# Antibody substitutions against a DUF4920 domain protein

The target was a DUF4920 domain-containing protein from Bacteroidota: MLRNLFFLLIMASAVASCNSQPDDTTKETGQPQSFGKLITPDNAIPYAEMVAKMENAESMNVKVKGTVQAVCQAKGCWMNINDAQASNETFVQFEDYGFFMPKDISGREVILEGKVYKEETPVDQLRHFAEDEGKSKEEIEAITEPVEEMKFMATGVLLMPEKRGK

The starting antibody Fv, numbered sequentially along each chain (H: for heavy, L: for light, with target residues unprefixed), was: VH: EVQLVESGGGLVQPGGSLRLSCAASGFTINDYLMHWVRQAPGKGLEWVAVIVAYVNQAAYADSVKGRFTISADTSKNTAYLQMNSLRAEDTAVYYCARDFGETSGDLQYWGQGTLVTVSS VL: DIQMTQSPSSLSASVGDRVTITCRASQDIGDDLAWYQQKPGKAPKLLIYSASTLQSGVPSRFSGSGSGTDFTLTISSLQPEDFATYYCQQYKRDIRTFGQGTKVEIK

Predicted complex (target, then binder):
């Protein structure tokens, strides 16, 4: 838990503005739903495999299966995904298609197509965040290295049908 | 082995209709994006339409919107292009194509094409 | 719609020449670009996807480069079987678009 620096950056990225006020997305009960660019579920890799492949890459185009952990409660303009085992989280944004996810999809399976990439938060920005949180001078000055975060820019999403309860 | 076989082309009057078929084998069309691409005689390639059978959703080139409908019958493993209100500029060889099924590529497999001629 | 502009529209080259074809997108498409080869009377054949990745079975003399709006197909040493028309195509959007084509003639 203390080793997951991506988790801390995901929390900081959650303050990203969802300032658009477009209509809420329409969803169909009991069917898969398509958002953004048209994609298929075929050849999607597991979330953990994407994370492993990113150990040796700065970015890659990928189709990935994951579980929604959180969705932007303003208009659904971002979400977090992982492998349902909470080992990591990946912050997902929706580029050029201007689409939004339903706000009530935490725990649902999704398939994403897009680009996974690493983004570095520089020391001065990390120190600014620490100041805004009210950290001590010693805590702020202990921040000497940038933090690298894995993010996903999605062009298309399939929201998979709900599974039956246990 | 992946195969795509187009059929249904022919001679038609302006304002008429044709339905093209793309019989697929070696894969299940429900798992892939299926496309139509056309080529007028002596001209370049023009993308026409795509369907995702899995969610029954499609997109069209502006030149054919409202006149053409792409569809899929997964029980017959066949994609269709219904062409209505045909015009002379729709004269072309029509290709069926399948994508990679991955994010990194596009039209990997192509049929042989079927000729549509719109002439009075 | 995203427009794709190829250059040149045609060229003549000798066996062994280095051939370069360019493709420009009207807006940023990242690396969502494919190159196709088409011979007369035949369906197109995928050569390169993701701007620079060779399709399986394509000779290594073909290469692709670029990202964003400017892309290049290179044939490092032209062979007799490379006489064909070449198309770029973006797949950034659901609505795909092709370049106008580049005819490569051997003289």
């Amino acid at each position: 838990m203390l080793r997951n620096l991506f988790f801390l950056l995901i929390m900081a990225s959650a303050v990203a503005s969802c300032n658009s006020q477009p209509d809420d997305t329409t969803k169909e009960t009991g069917q898969p739903q398509s958002f953004g660019k048209l994609i298929t579920p075929d050849n999607a890799i597991p979330y953990a495999e994407m994370v492993a492949k990113m150990e040796n890459a700065e970015s890659m185009n990928v189709k990935v299966k994951g579980t929604v952990q959180a969705v932007c409660q303003a208009k659904g303009c971002w979400m977090n995904i992982n492998d349902a085992q909470a080992s990591n989280e990946t912050f997902v944004q929706f580029e050029d298609y201007g689409f939004f996810m339903p706000k009530d999809i935490s725990g649902r399976e999704v398939i994403l197509e897009g680009k996974v990439y690493k983004e570095e938060t520089p020391v001065d920005q990390l120190r600014h965040f620490a100041e805004d949180e009210g950290k001590s001078k010693e805590e702020i000055e202990a921040i000497t290295e940038p933090v690298e975060e894995m993010k996903f820019m999605a062009t298309g999403v399939l929201l998979m049908p709900e599974k039956r309860g246990k | 082995e992946v195969q795509l076989v187009e059929s249904g082309g022919g001679l038609v009057q302006p304002g008429g209709s044709l339905r093209l078929s793309c019989a697929a084998s070696g894969f299940t069309i429900n798992d892939y994006l299926m496309h139509w691409v056309r080529q007028a005689p002596g001209k370049g390639l023009e993308w026409v339409a795509v369907i995702v059978a899995y969610v029954n959703q499609a997109a069209y080139a502006d030149s054919v919107k409202g006149r053409f409908t792409i569809s899929a019958d997964t029980s017959k493993n066949t994609a269709y292009l219904q062409m209505n209100s045909l015009r002379a500029e729709d004269t072309a060889v029509y290709y069926c194509a399948r994508d990679f099924g991955e994010t990194s590529g596009d039209l990997q497999y192509w049929g042989q094409g079927t000729l549509v001629t719109v002439s009075s | 719609d995203i427009q794709m502009t190829q250059s040149p529209s045609s060229l003549s080259a000798s066996v062994g020449d280095r051939v370069t074809i360019t493709c420009r997108a009207s807006q940023d498409i990242g690396d969502d670009l494919a190159w196709y080869q088409q011979k007369p009377g035949k369906a197109p054949k995928l050569l390169i996807y993701s701007a620079s990745t060779l399709q399986s079975g394509v000779p290594s003399r073909f290469s692709g480069s670029g990202s964003g709006t400017d892309f290049t197909l290179t044939i490092s040493s032209l062979q007799p079987e490379d006489f064909a028309t070449y198309y770029c195509q973006q797949y950034k959007r659901d609505i795909r678009t092709f370049g106008q084509g580049t005819k490569v003639e051997i003289k």

All structures and binding effects here were computed estimates and would need confirmation by experiment.

## 1. H:A58F, L:K92I and L:R93W

H:A58 in CDR-H2 grazed L38, while L:K92 and L:R93 in CDR-L3 formed salt bridges with E95 and D96, respectively. Here all three became larger or more hydrophobic, and predicted binding was greatly diminished.

The antibody could not be placed reliably. Losing both positive charges opposite an acidic patch was a plausible cause, although no substitution was isolated. The starting design remained the reference, the best so far.

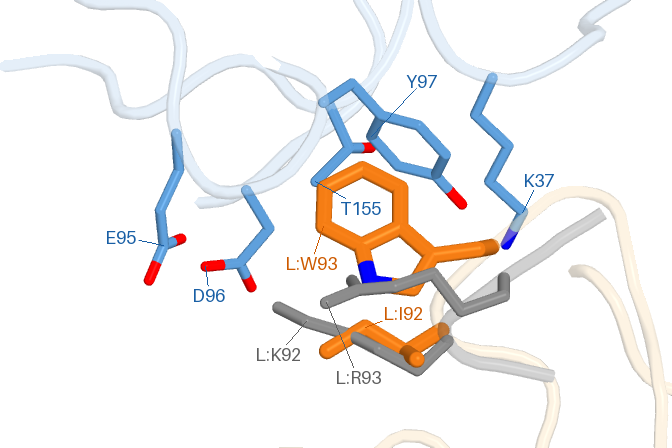
L:R93W and L:K92I overlaid on the earlier pose near E95 and D96, with old side chains gray, new ones orange and target residues blue. These views use one predicted model apiece and draw its polar contacts as dashes; the text follows the consensus of the predictions, so the two can differ.

## 2. L:D94N

L:D94 in CDR-L3 lay against K37 and L38 and hydrogen-bonded to the L38 backbone. When it came to L:D94N, modelled binding stayed about where it was.

The amide kept those contacts and added a hydrogen bond to the G36 backbone. In CDR-H3, H:S104 gained hydrogen bonds while H:E102 and H:T103 lost packing, so gains and losses may have cancelled. The substitution was not kept.

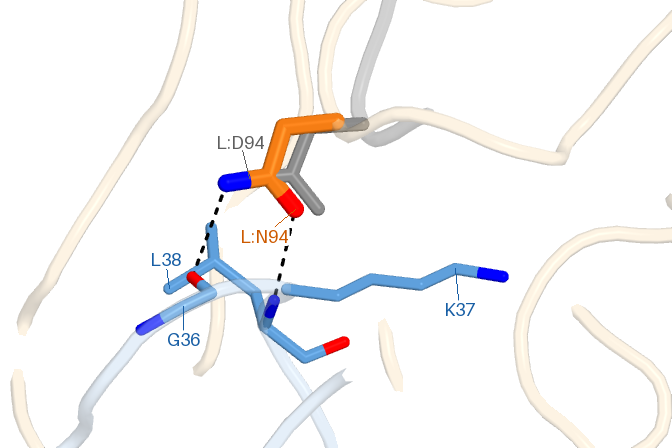
L:D94N beside G36, K37 and L38.

## 3. H:V52F

H:V52 in CDR-H2 touched only L38. Under H:V52F, predicted affinity went up.

The ring reached L38, I39, T40 and L158, probably covering surface that valine was too small to bury. Nearby, H:V55 gained contact with Q33 and H:Q57 with S34, while H:D31 lost its contacts with T40 and the like-charged D42. This design became the reference.

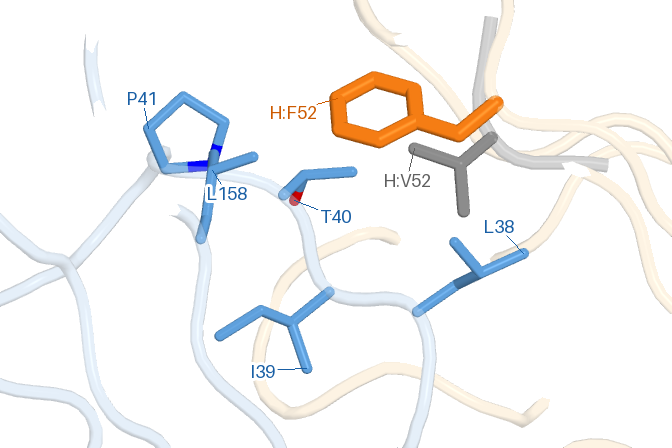
H:V52F among L38, I39, T40 and L158.

## 4. H:L33K

H:L33 in CDR-H1 rested against L38 and T40. The effect of H:L33K on computed binding was strongly detrimental.

No dependable binding pose emerged. Burying a charge means stripping away its water, and the hydrophobic L38 likely offered lysine nothing in return. Leucine was retained.

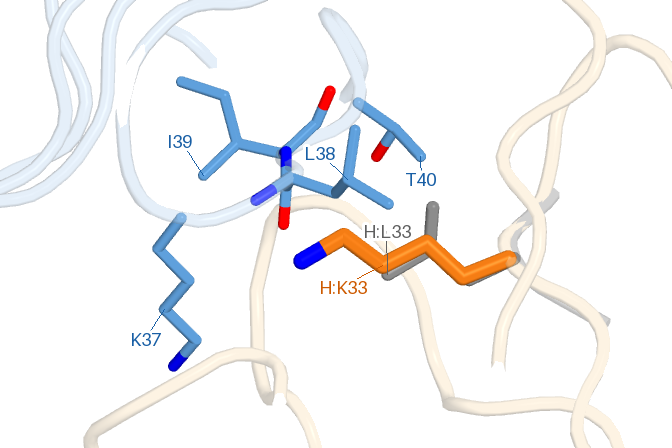
H:L33K overlaid on the earlier pose near L38 and T40.

## 5. H:Y54H

H:Y54 in CDR-H2 lay against P32 and L158. Here histidine was examined, and predicted binding was sharply diminished by it.

Histidine kept P32 but lost L158. The antibody shifted, and H:V55 and H:Q57 lost their packing with Q33 and S34. A smaller, more polar ring apparently suited this nonpolar patch poorly, and tyrosine stayed.

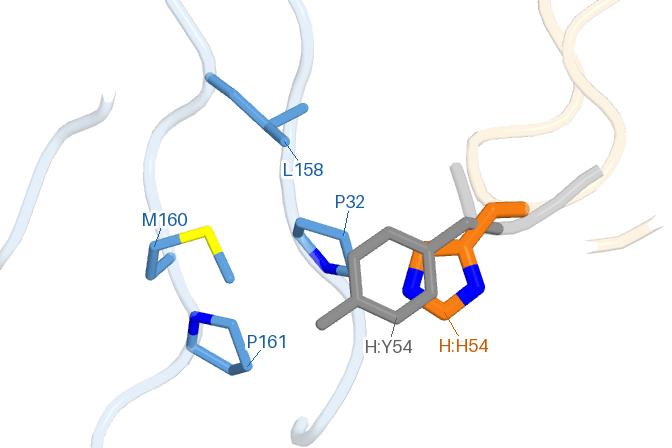
H:Y54H with P32, L158, M160 and P161.

## 6. H:L33D, H:Y54K and L:R96K

H:L33 contacted L38 and T40, H:Y54 contacted P32 and L158, and L:R96 in CDR-L3 sat near the similarly charged K37. With these three substitutions, modelled binding got much worse.

The complex was too uncertain to read contacts from. Placing charges at two hydrophobic contacts was the likely problem, in line with designs 4 and 5, while the part played by L:R96K remained unknown. None was carried forward.

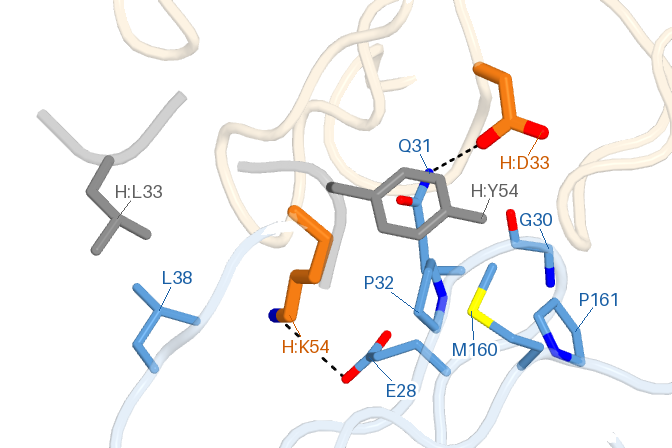
H:Y54K and H:L33D with P32, L38, M160 and P161.

## 7. H:Q57R

H:Q57 in CDR-H2 leaned on S34 and hydrogen-bonded to its backbone. Under H:Q57R, predicted affinity held roughly steady.

Arginine kept the backbone bond, added another hydrogen bond to S34 and reached L38. H:Y32 gained contact with D42, and I39 touched H:S104 instead of H:F52. The extra hydrogen bond may have been worth little because water competes for such polar groups. The reference was unchanged.

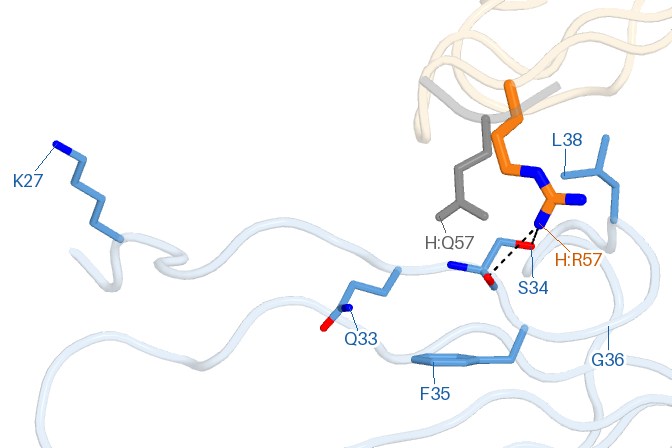
H:Q57R near S34 and L38.

## 8. L:D94N with H:F52 present

L:D94 still touched K37 and L38 and bonded to the L38 backbone, but the reference now contained H:F52. The effect of L:D94N on predicted binding was favorable.

Asparagine bonded to the backbones of both G36 and L38 and stayed against K37, though its packing with L38 lapsed. An amide can donate as well as accept hydrogen bonds, which probably suited this stretch of backbone. The CDR-H3 changes of design 2 did not recur, perhaps explaining the different result. L:N94 joined the reference.

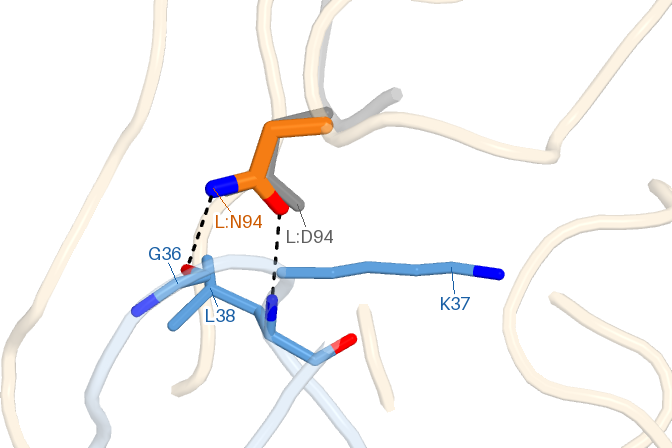
L:D94N alongside G36, K37 and L38.

## 9. L:N94F

L:N94 held the G36 and L38 backbones and touched K37. Here phenylalanine was examined in its place, and expected binding was greatly diminished.

The prediction did not settle on a trustworthy pose. A phenyl ring cannot make the amide's hydrogen bonds and was probably too bulky so near the target's backbone. Asparagine was retained.

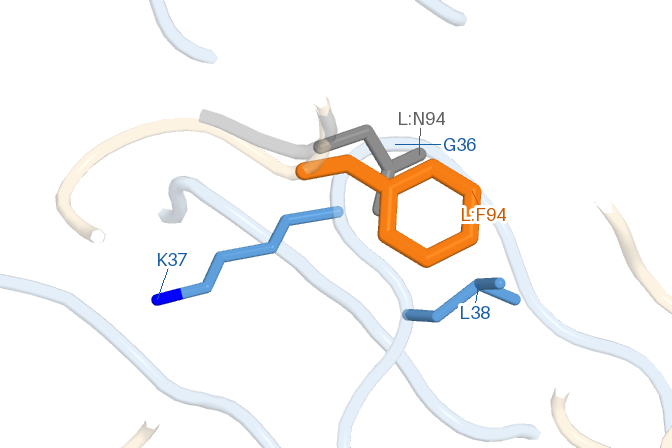
L:N94F overlaid on the earlier pose beside G36, K37 and L38.

## 10. H:Y32K, H:Q57E and L:K92R

H:Y32 in CDR-H1 only brushed T40 and D42, H:Q57 bonded to the S34 backbone, and L:K92 paired with E95. When it came to this combination, modelled binding got better.

H:K32 formed a new salt bridge with D42, L:R92 preserved the one with E95, and H:E57 gave up the hydrogen bond, keeping only faint contact with S34 and L38. H:D31 came against P41 and near D42, and L:N94 regained its packing with L38. The new charge pair was a plausible contributor, but the credit could not be divided. All three substitutions entered the reference.

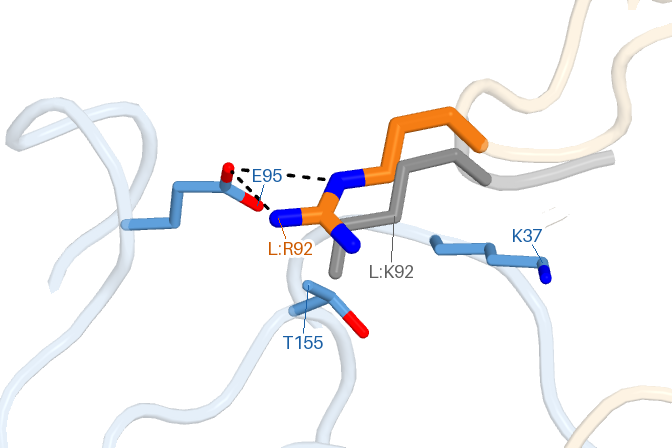
L:K92R with K37, E95 and T155.

## 11. H:V55I

H:V55 in CDR-H2 sat against P32 and Q33. Under H:V55I, computed affinity went down.

Isoleucine kept only P32. Packing was also lost between H:Y54 and L158, H:D31 and P41, and L:N94 and L38, despite new contacts from H:S104 and L:R92. The extra carbon may have nudged a closely fitted loop out of place. Valine stayed.

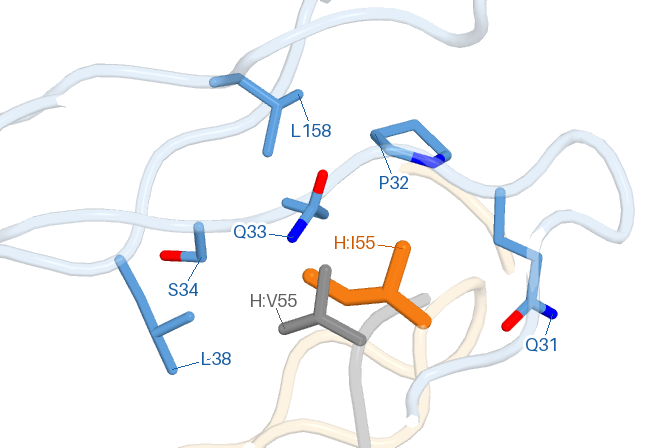
H:V55I near P32, Q33 and S34.

## 12. H:Y54S

In this reference, H:Y54 spanned P32, L158 and P161. The effect of H:Y54S on predicted binding was detrimental.

Serine merely skimmed Q31 and P32, H:F52 lost I39, and L:N94 lost its bond to G36. Aromatic rings stack well against prolines, and a short polar side chain presumably left this patch uncovered. The reference stood.

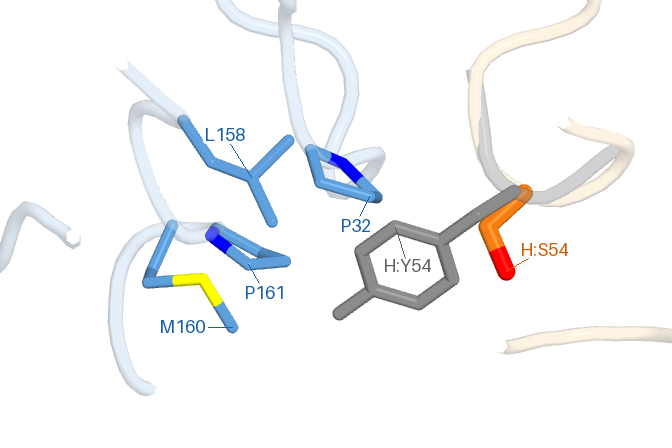
H:Y54S with P32, L158, M160 and P161.

## 13. H:Y54F, H:G101S and L:Y91I

H:Y54 covered P32, L158 and P161, while H:G101 in CDR-H3 and L:Y91 in CDR-L3 made backbone hydrogen bonds to K63 and K37, respectively. Here the three substitutions were examined together, and modelled binding was essentially unaffected.

H:F54 kept the tyrosine's contacts and added M160, suggesting that the ring mattered more than the hydroxyl. L:I91 kept its backbone bond, H:S101 bonded to N43 instead of K63, H:S104 gained bonds to K37 and K63, and H:D99 approached the like-charged D42. Opposing effects could have cancelled, and the design was not adopted.

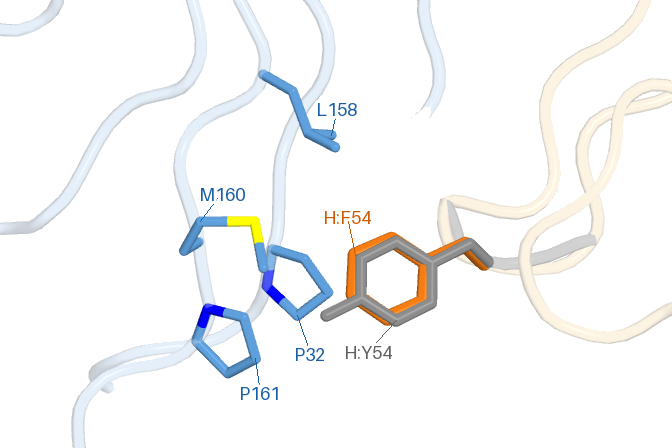
H:Y54F among P32, L158, M160 and P161.

## 14. H:Y54S, H:E57W and L:N94P

H:Y54 lay on its nonpolar patch, H:E57 grazed S34 and L38, and L:N94 bonded to the G36 and L38 backbones. With this set of substitutions, predicted binding got far worse.

No credible arrangement of the complex was found. H:Y54S had already been unfavorable alone, and proline, which lacks the side-chain amide and constrains the loop, probably added to the loss. The tryptophan's role could not be separated. Nothing was kept.

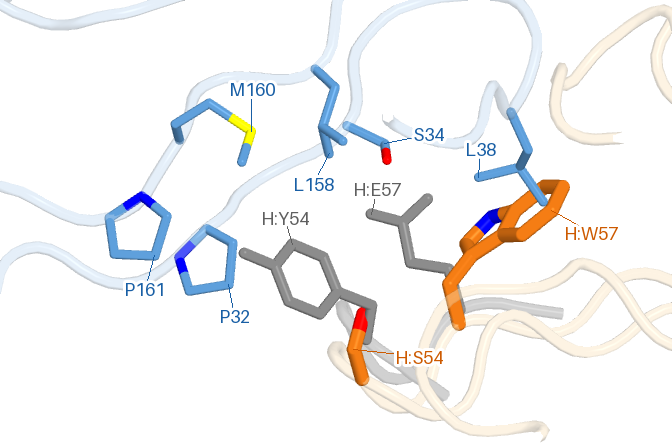
H:E57W and H:Y54S overlaid on the earlier pose near P32, S34, L38 and L158.

## 15. H:V50G, H:Y54N and H:T103I

H:V50 in CDR-H2 lightly contacted L38, H:Y54 covered P32, L158 and P161, and H:T103 in CDR-H3 rested on V62 and K63. Under these substitutions, expected affinity went down steeply.

H:G50 made no consistent contact, H:N54 only brushed Q31 and P32, and H:I103 lay against N61, V62 and E113. Among other changes, H:F52 exchanged L38 for P41. Losing the ring and thinning the packing around L38 were likely causes, though neither was isolated. The reference was retained.

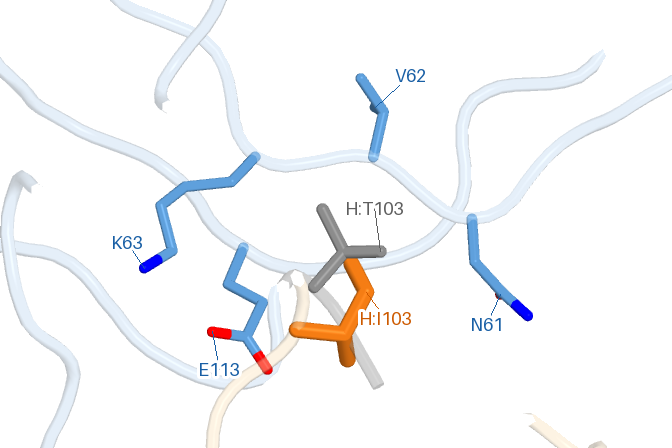
H:T103I with N61, V62, K63 and E113.

## 16. H:L33E

H:L33 still lay against L38 and T40. The effect of H:L33E on computed binding was severely detrimental.

Glutamate touched only T40 and the antibody shifted, separating H:F52 from L158, H:V55 from Q33 and L:N94 from G36. Because both lysine and glutamate fared badly here, the position appeared to need a nonpolar side chain. Leucine stayed.

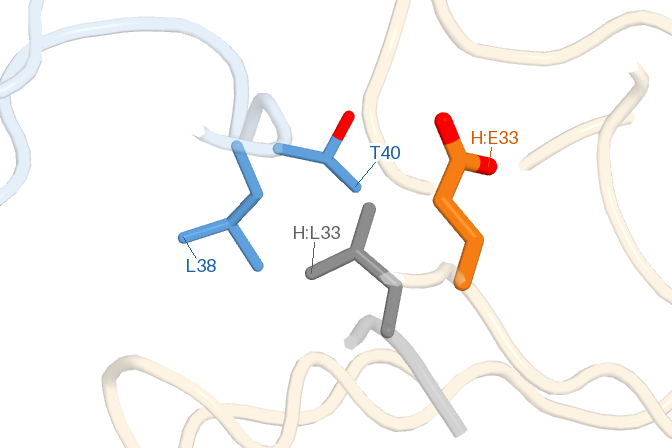
H:L33E beside L38 and T40.

## What the predictions favored

Design 10 was the best overall and was predicted to bind far better than the start, with a confidently modelled interface. It carried H:Y32K, H:V52F, H:Q57E, L:K92R and L:D94N.

Its sequence was: VH: EVQLVESGGGLVQPGGSLRLSCAASGFTINDKLMHWVRQAPGKGLEWVAVIFAYVNEAAYADSVKGRFTISADTSKNTAYLQMNSLRAEDTAVYYCARDFGETSGDLQYWGQGTLVTVSS VL: DIQMTQSPSSLSASVGDRVTITCRASQDIGDDLAWYQQKPGKAPKLLIYSASTLQSGVPSRFSGSGSGTDFTLTISSLQPEDFATYYCQQYRRNIRTFGQGTKVEIK

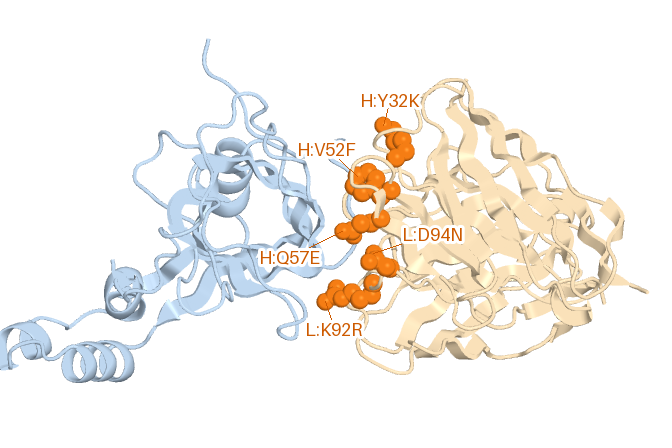
The whole final complex, with the target pale blue, the binder pale orange and side chains that differ from the start as orange spheres.

The predictions favored a hydrophobic center supplied by the heavy chain: leucine at H:33 against L38 and T40, phenylalanine at H:52 reaching from L38 to L158, and a compact valine at H:55. H:54 called for a large aromatic ring over P32, L158 and P161, with phenylalanine an apparent alternative to tyrosine, though tested only in combination.

Around that center, they favored an amide at L:94 for the G36 and L38 backbones, a benefit seen only with H:F52 present. Positive side chains at H:32, L:92 and L:93 matched D42, E95 and D96, although the evidence came from grouped substitutions. H:57 appeared permissive toward long polar side chains of either charge.

The changes to avoid were a charge at H:33, histidine or a small polar residue at H:54, added bulk at H:55 or L:94, and probably hydrophobic replacements for the light chain's salt bridges.